A nanobody against the thioesterase YigI

The starting design is a nanobody lying across a stretch of beta strands on YigI, a bacterial medium/long-chain acyl-CoA thioesterase. All structures and binding effects here, however plausible, are computed predictions and not measurements.

Target: MSLTDDFKWVMNAPFLKLLGLEAVGVESGKVVSRLTVREDHHQQNGYVHAGVVGTMADHTAGAASATVMAEGFMPLTIEFKVNLLRPAVGRALVCEAKVLKAGKAVTVAESEVFAEDDNGEHKLVAKATVTLAVVPRR

Starting design: QVQLQESGGGLVQAGGSLRLSCAVSGITSGFYVPYWYRQAPGKQRELVAIITVKGNTEYADSAKGRFTISRDNTKNTVYLQMDNLKPEDTAVYYCNAYYFLKRYWGQGTQVTVSS

Predicted starting complex, target first:
């Protein structure tokens, strides 16, 4: 698996540093990401905020899309839909994204977000479909 | 093929120190999340420490202030420095690598702390 400069650029976004999101597994058309859950990720009832889950799903899909784009191109999200299937509770969140279709102008990807407990067990908490534009990187 | 090999366990007196090592092969250095777990006889396996891909560390309450997880990406090796050891730390210690939704386990190394 080779990592392009465009993929590395996508994974170094400042907002990801804020969230603590990092890649843990990269291959063509697939990326796994992880973040450690912190107190400031929580919503008012102690679950991980849907905004964190949604950002994770969207950005990991963008990273997966970047692995199949020509050098010098970047993904730009057009839309995504997230189904929140279970309250997000755990030590960490993990997301697997995979490219479903890599078109010339548009890429469609799918993300699944899991919560990890203290024993390392995963439960599915969200699933998303993400549509991304393929645009030149400036 | 992914392989993890722990070393550095042994018998140590209470108050002493040990450094565990976990040599990792079959995964590109810096693309997995290392964990240390331990399991004492008759008890469930418990988390000890985690080091993220970017080097941030997390510890179980029982390990905070006494244990330090680290990694050396040039050697693809993960470490657990254990200081001020107590008899309650006696266990088999396992390293674990999380990569692409899979967990890979070492065979474990015995740590025995005598009073």
């Amino acid at each position: 698996m080779s990592l392009t400069d465009d993929f590395k650029w996508v994974m170094n976004a400042p907002f990801l540093k804020l969230l603590g999101l990092e890649a843990v597994g990269v291959e063509s058309g697939k990326v796994v990401s992880r973040l450690t859950v912190r107190e400031d990720h929580h919503q008012q009832n102690g679950y991980v905020h849907a905004g964190v889950v949604g950002t994770m799903a969207d950005h990991t899909a963008g990273a997966a899309s970047a692995t199949v784009m020509a050098e010098g191109f970047m993904p730009l999200t057009i839309e995504f839909k997230v189904n929140l299937l279970r309250p997000a509770v755990g030590r960490a969140l993990v997301c697997e994204a995979k490219v479903l279709k890599a078109g010339k102008a548009v890429t469609v990807a799918e993300s699944e977000v899991f919560a990890e407990d203290d024993n390392g067990e995963h439960k599915l908490v969200a699933k998303a479909t993400v549509t991304l534009a393929v645009v030149p990187r400036r | 093929q992914v392989q993890l090999q722990e070393s550095g366990g042994g018998l140590v007196q209470a108050g002493g120190s040990l450094r565990l090592s976990c040599a990792v092969s079959g995964i590109t250095s810096g693309f997995y999340v290392p964990y240390w777990y331990r399991q004492a006889p008759g008890k469930q396996r418990e988390l000890v420490a985690i080091i993220t891909v970017k080097g941030n560390t997390e510890y179980a309450d029982s390990a905070k202030g006494r244990f330090t997880i680290s990694r050396d990406n040039t050697k693809n090796t993960v470490y657990l420095q254990m200081d001020n050891l107590k008899p309650e730390d006696t266990a088999v210690y396992y390293c674990n690598a999380y990569y692409f939704l899979k967990r890979y386990w070492g065979q474990g190394t015995q740590v025995t702390v005598s009073s």

Numbering is sequential along each chain, not by an antibody scheme. The binder's CDR3 covers target residues V24 to E27, V32 and V94. CDR2 meets the target's E22, R34 and R91, while CDR1 reaches its L3, V24 and E116.

The first design replaces I with L at position 50 in CDR2 and Y with W at position 99 in CDR3. The old residues rest on target R91 and G25, respectively. With these in place, the target is predicted to be engaged worse than by the starting design. Both new side chains only graze the target, suggesting a poorer fit, and the pair is dropped.

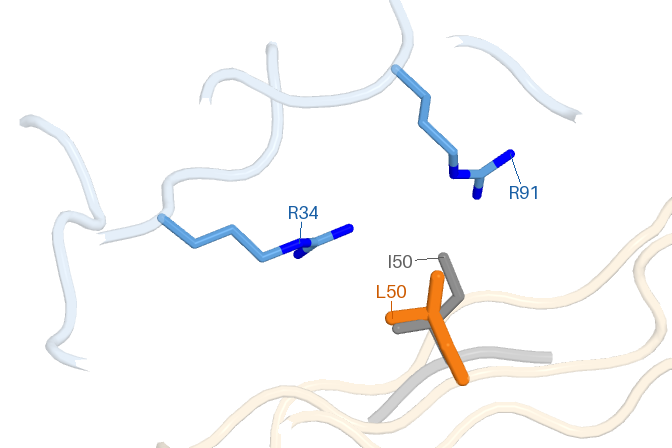
I to L at position 50 beside target R34 and R91, with the old side chain gray, the new one orange and target residues blue. Each close-up shows one of several predicted models, with close polar atoms joined by dashes; a bond that most other predictions lack is treated as absent in the text.

Next come V to D at position 33 in CDR1, which lies against target V24, and V to K at position 53 in CDR2, which contacts target E22. The modeling suggests that the pair greatly loosens binding. No reliable pose emerges. Burying a charge against V24 may be costly, though either replacement could be responsible.

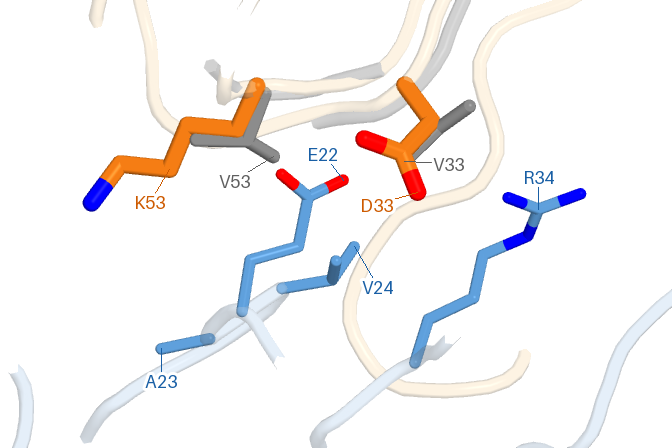
V to K at position 53 and V to D at position 33, laid onto the earlier pose near target E22, V24 and R34.

N to I at position 56 alters a CDR2 residue with no steady target contact. Predicted binding is preserved. The isoleucine finds no partner either, and the starting design stays.

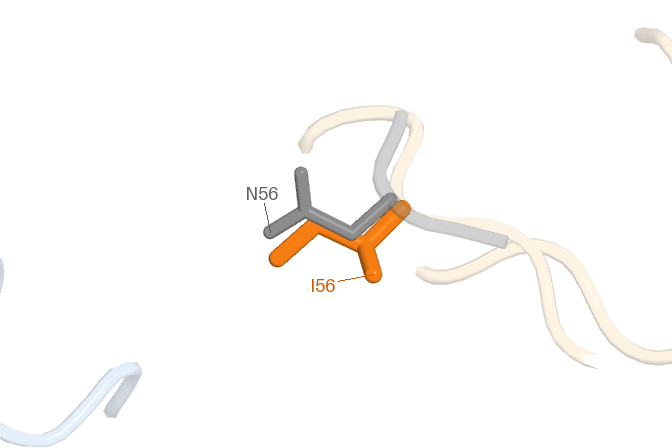
N to I at position 56, with no target residue close enough to draw.

T to V at position 52 changes a CDR2 residue that brushes target E22, R34 and T36. With valine in place, predicted engagement is far worse than for the starting design, and no dependable pose is found. Valine is nearly the same size but has no hydroxyl, so that group probably matters, either to these polar neighbors or to the loop's shape.

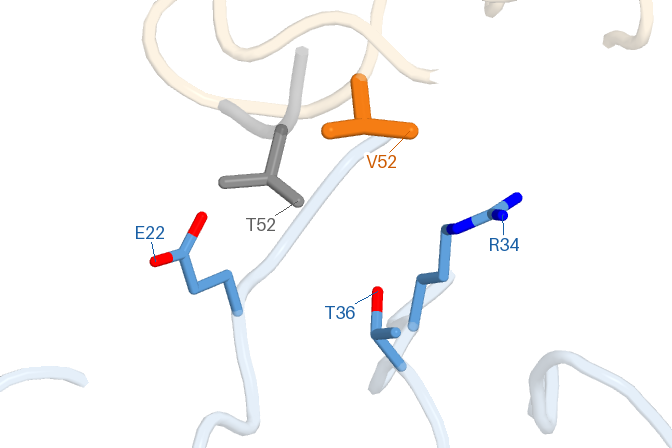
T to V at position 52 near target E22, R34 and T36.

The next design combines V to I at position 33, on target V24, with L to R at position 101 in CDR3, on target V32 and E96. The modeled complex suggests essentially unchanged binding. I33 extends to target R34 and R101 forms a salt bridge with target E96, but the binder's Y35 loses its hydrogen bond to R34. Gains and losses may cancel, and neither replacement is kept.

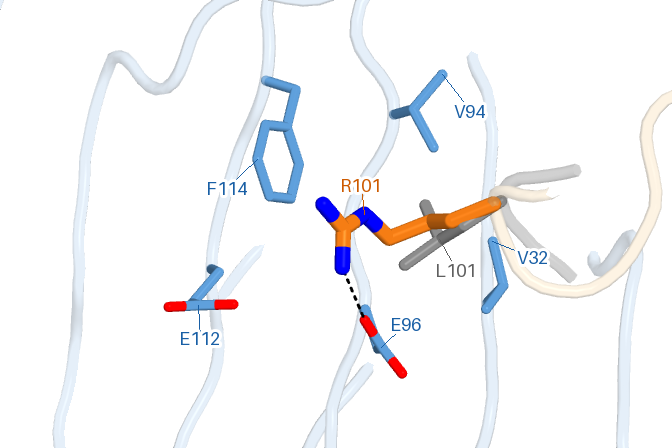
L to R at position 101 among target V32, E96 and F114.

Y to H at position 35 comes with L to V at position 101. The CDR1 tyrosine hydrogen-bonds to target R34 and E116, and the leucine lies on target V32 and E96. Predicted binding is severely impaired, with no trustworthy pose. Both side chains are shorter and may fall short of their partners.

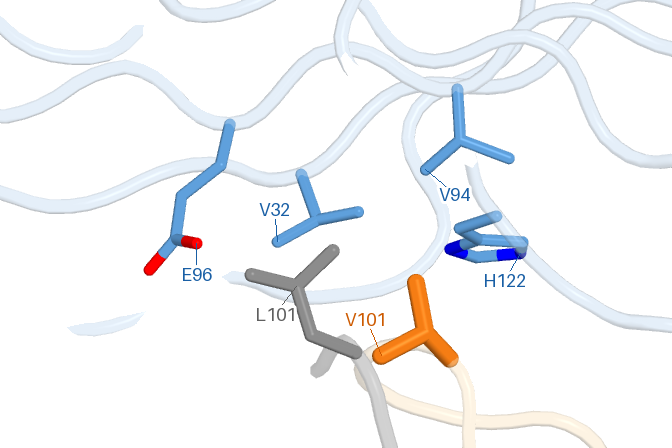
L to V at position 101 near target V32, V94 and E96.

In CDR1, S to T at position 29 accompanies F to L at position 31. The serine has no steady contact, and the phenylalanine leans on target L3. With both in place, the target is predicted to be engaged better than by the starting design. T29 remains free, while L31 lightly touches target A23 to V26. Leucine may suit that strand better, but the contacts explain little. This becomes the best design so far.

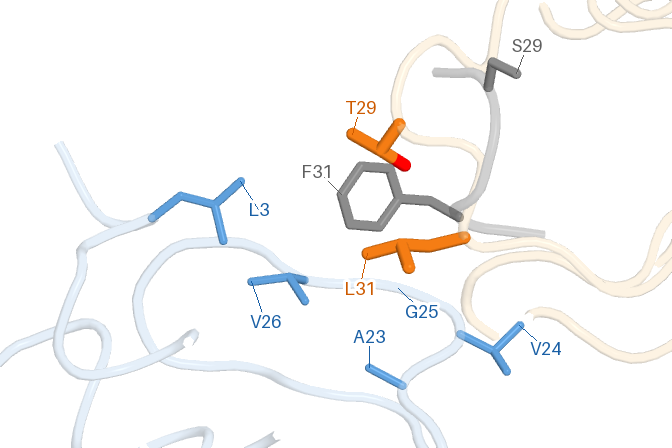
F to L at position 31 and S to T at position 29, with target L3 and A23 to V26.

Y to L at position 98 changes a CDR3 residue set against target V24, V94 and H122. The modeled complex suggests much tighter binding than for the best design so far. L98 keeps V24 and H122, and the binder's L31 now packs against target A23 and makes a backbone hydrogen bond with G25. A smaller hydrophobic side chain probably lets the loops settle closer. The replacement is carried forward.

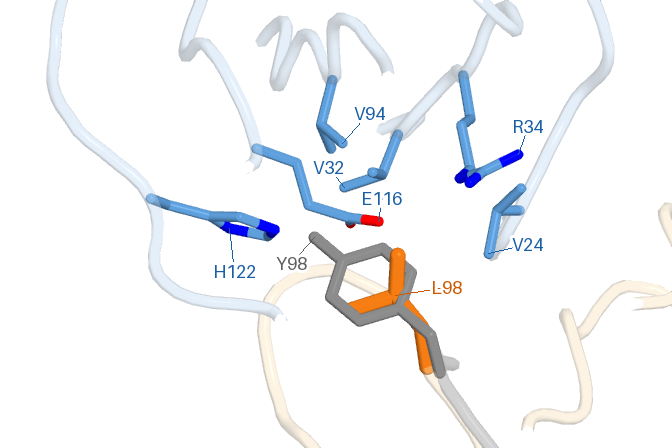
Y to L at position 98 among target V24, V94 and H122.

Y to E at position 35 removes the hydrogen-bond partner of target R34 and E116. Predicted binding is impaired. E35 gains a salt bridge with target R91 but sits near the like charge of E116, and the binder's L31 loses its backbone bond. Repulsion and the missing ring likely outweigh the new bridge, so tyrosine stays.

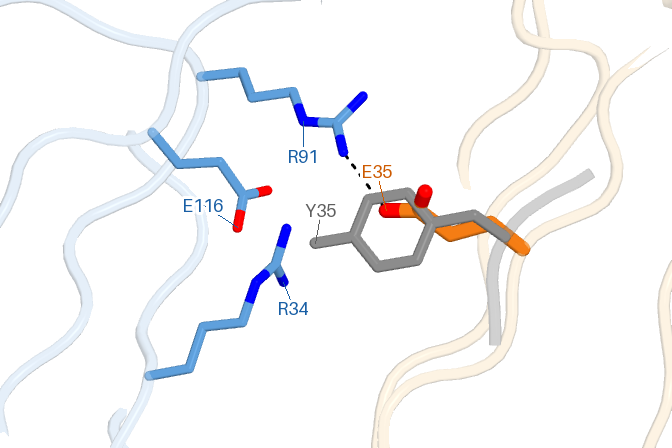
Y to E at position 35 near target R34, R91 and E116.

V to P at position 53 is paired with K to G at position 54. Both old residues touch target E22 and bond to it through their backbones. Predicted engagement is about as good as for the best design so far. P53 only skims the target, while G54 keeps its backbone bond, suggesting that neither old side chain is essential. The pair is not adopted.

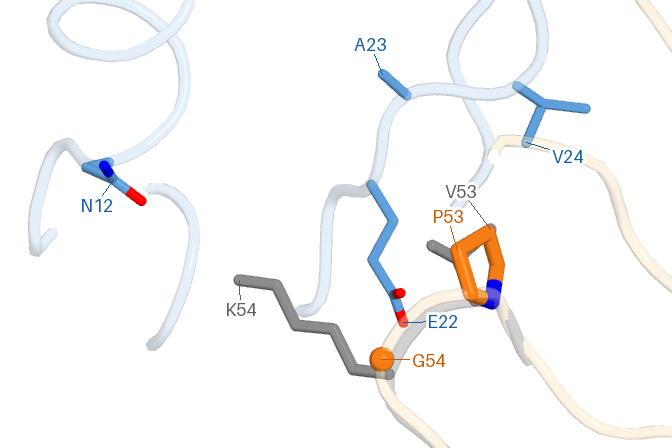
V to P at position 53 and K to G at position 54 near target E22, A23 and V24.

K to R at position 54 alters that same neighbor of target E22. The model suggests no real change in binding. R54 adds a salt bridge with E22 and a hydrogen bond to the backbone of target L21, but the binder's T52 and L31 lose hydrogen bonds to E22 and G25. The exchange appears even, and lysine stays.

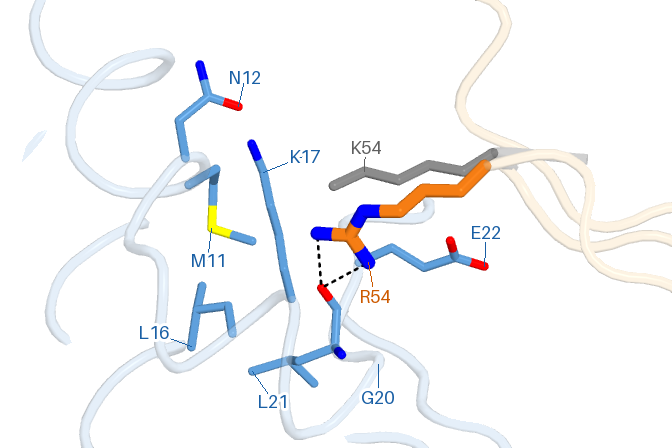
K to R at position 54 beside target L21 and E22.

Next are L to T at position 98, on target V24 and H122, and F to S at position 100, whose ring spans target G25 to E27, K30 and V32. Predicted binding is sharply impaired. T98 hardly reaches the target, and S100 retains only a backbone bond to target V24. Lost hydrophobic cover is the likely cause, and the pair is discarded.

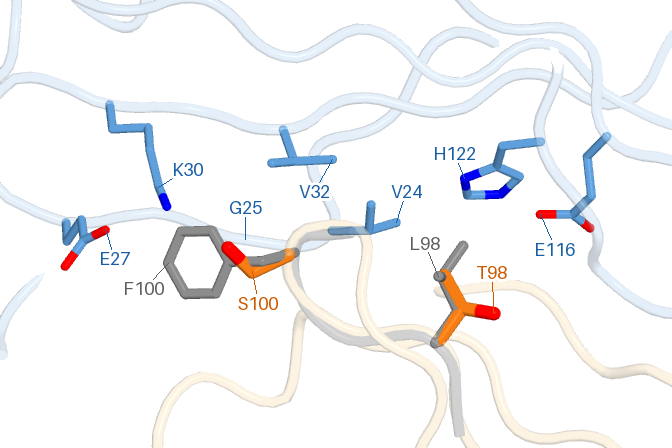
F to S at position 100 and L to T at position 98 near target V24, E27, V32 and H122.

V to P at position 53, beside target E22, returns with E to D at position 58, where glutamate hydrogen-bonds to target T36 and pairs with R91. The target is predicted to be engaged better than by the best design so far. D58 keeps the salt bridge, the binder's Y59 backbone bonds to R91, and its N56 bonds to E22. The shorter acid may draw CDR2 closer, although proline may contribute too. Both are carried forward.

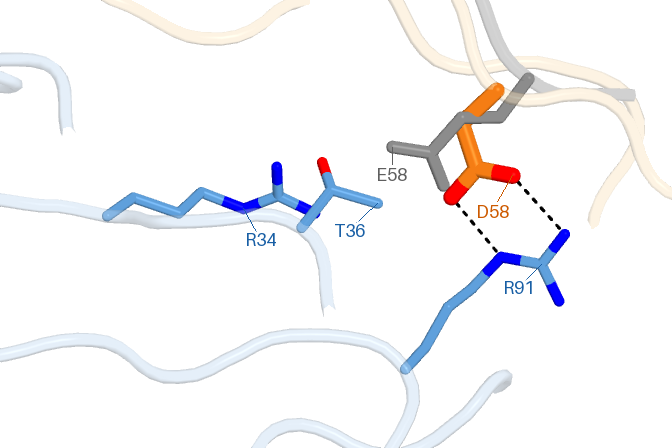
E to D at position 58 near target R34, T36 and R91.

Y to M at position 99 replaces a ring resting on target G25. The modeled complex suggests that binding is about unchanged. M99 just grazes target V24, so the ring seems to add little. The best design so far stands.

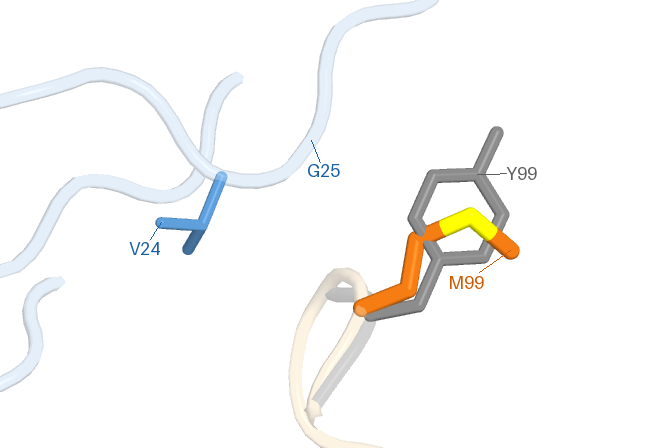
Y to M at position 99 beside target V24 and G25.

I to Q at position 50, in light contact with target R34 and R91, joins L to E at position 98, against target H122. Predicted binding is heavily impaired. Q50 hydrogen-bonds to R91 and E98 to H122, but E98 also lies close to target E116. Repulsion and lost hydrophobic packing plausibly dominate, and both are dropped.

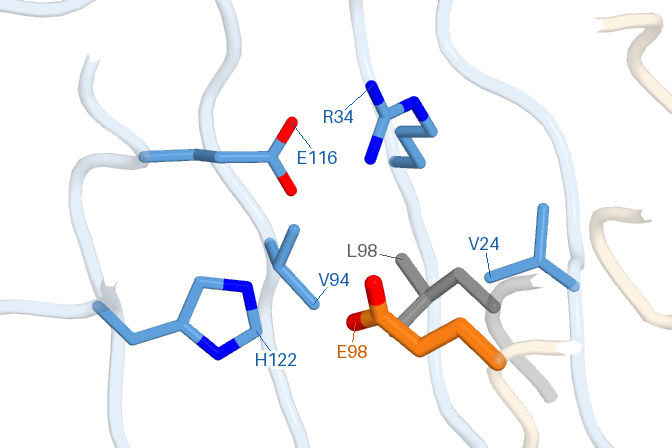
L to E at position 98 near target V24, E116 and H122.

N to K at position 56, now a hydrogen-bond partner of target E22, comes with Y to H at position 99, on target G25. Predicted engagement roughly matches the best design so far. K56 makes only slight contact with E22, while H99 bonds to the backbone of target V24, perhaps compensating. Neither is kept.

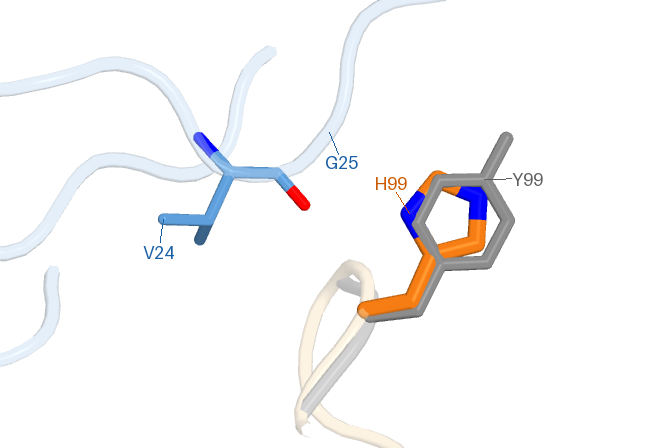
Y to H at position 99 beside target V24 and G25.

The best design overall carries T29, L31, P53, D58 and L98. Its modeled interface is confident, and it is predicted to bind far better than the starting design.

Final design: QVQLQESGGGLVQAGGSLRLSCAVSGITTGLYVPYWYRQAPGKQRELVAIITPKGNTDYADSAKGRFTISRDNTKNTVYLQMDNLKPEDTAVYYCNALYFLKRYWGQGTQVTVSS

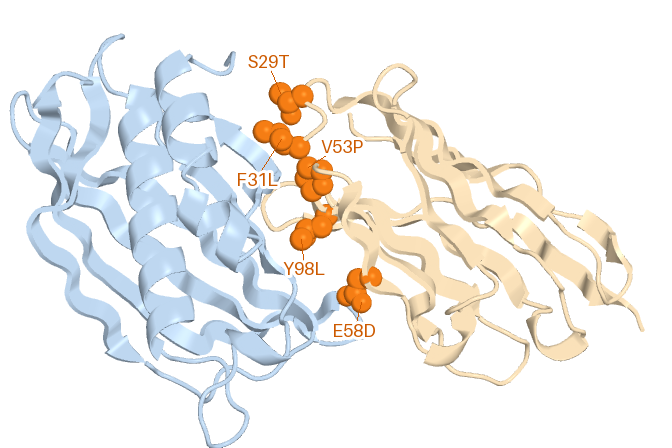
The final complex, with the target pale blue, the binder pale orange and side chains that differ from the start as orange spheres.

The predictions favor a binder that covers the target's A23 to V32 region with hydrophobic side chains and close backbone pairing. The clearest preference is leucine over tyrosine at binder position 98, supported by L31, V33 and the broad ring of F100. Around this patch, they favor matched polar groups on the binder: Y35 for target R34 and E116, the hydroxyl of T52 for target E22, an acid at position 58 for target R91, and the unvaried R103 for target E116.

Binder positions 54, 56 and 99 tolerate several substitutes, and added salt bridges bring no predicted gain by themselves. The predictions argue against acids near target E116 and against losing the hydroxyl at position 52. With less certainty, since these replacements came in pairs, they also disfavor a charge at position 33 and small polar residues at positions 98 and 100.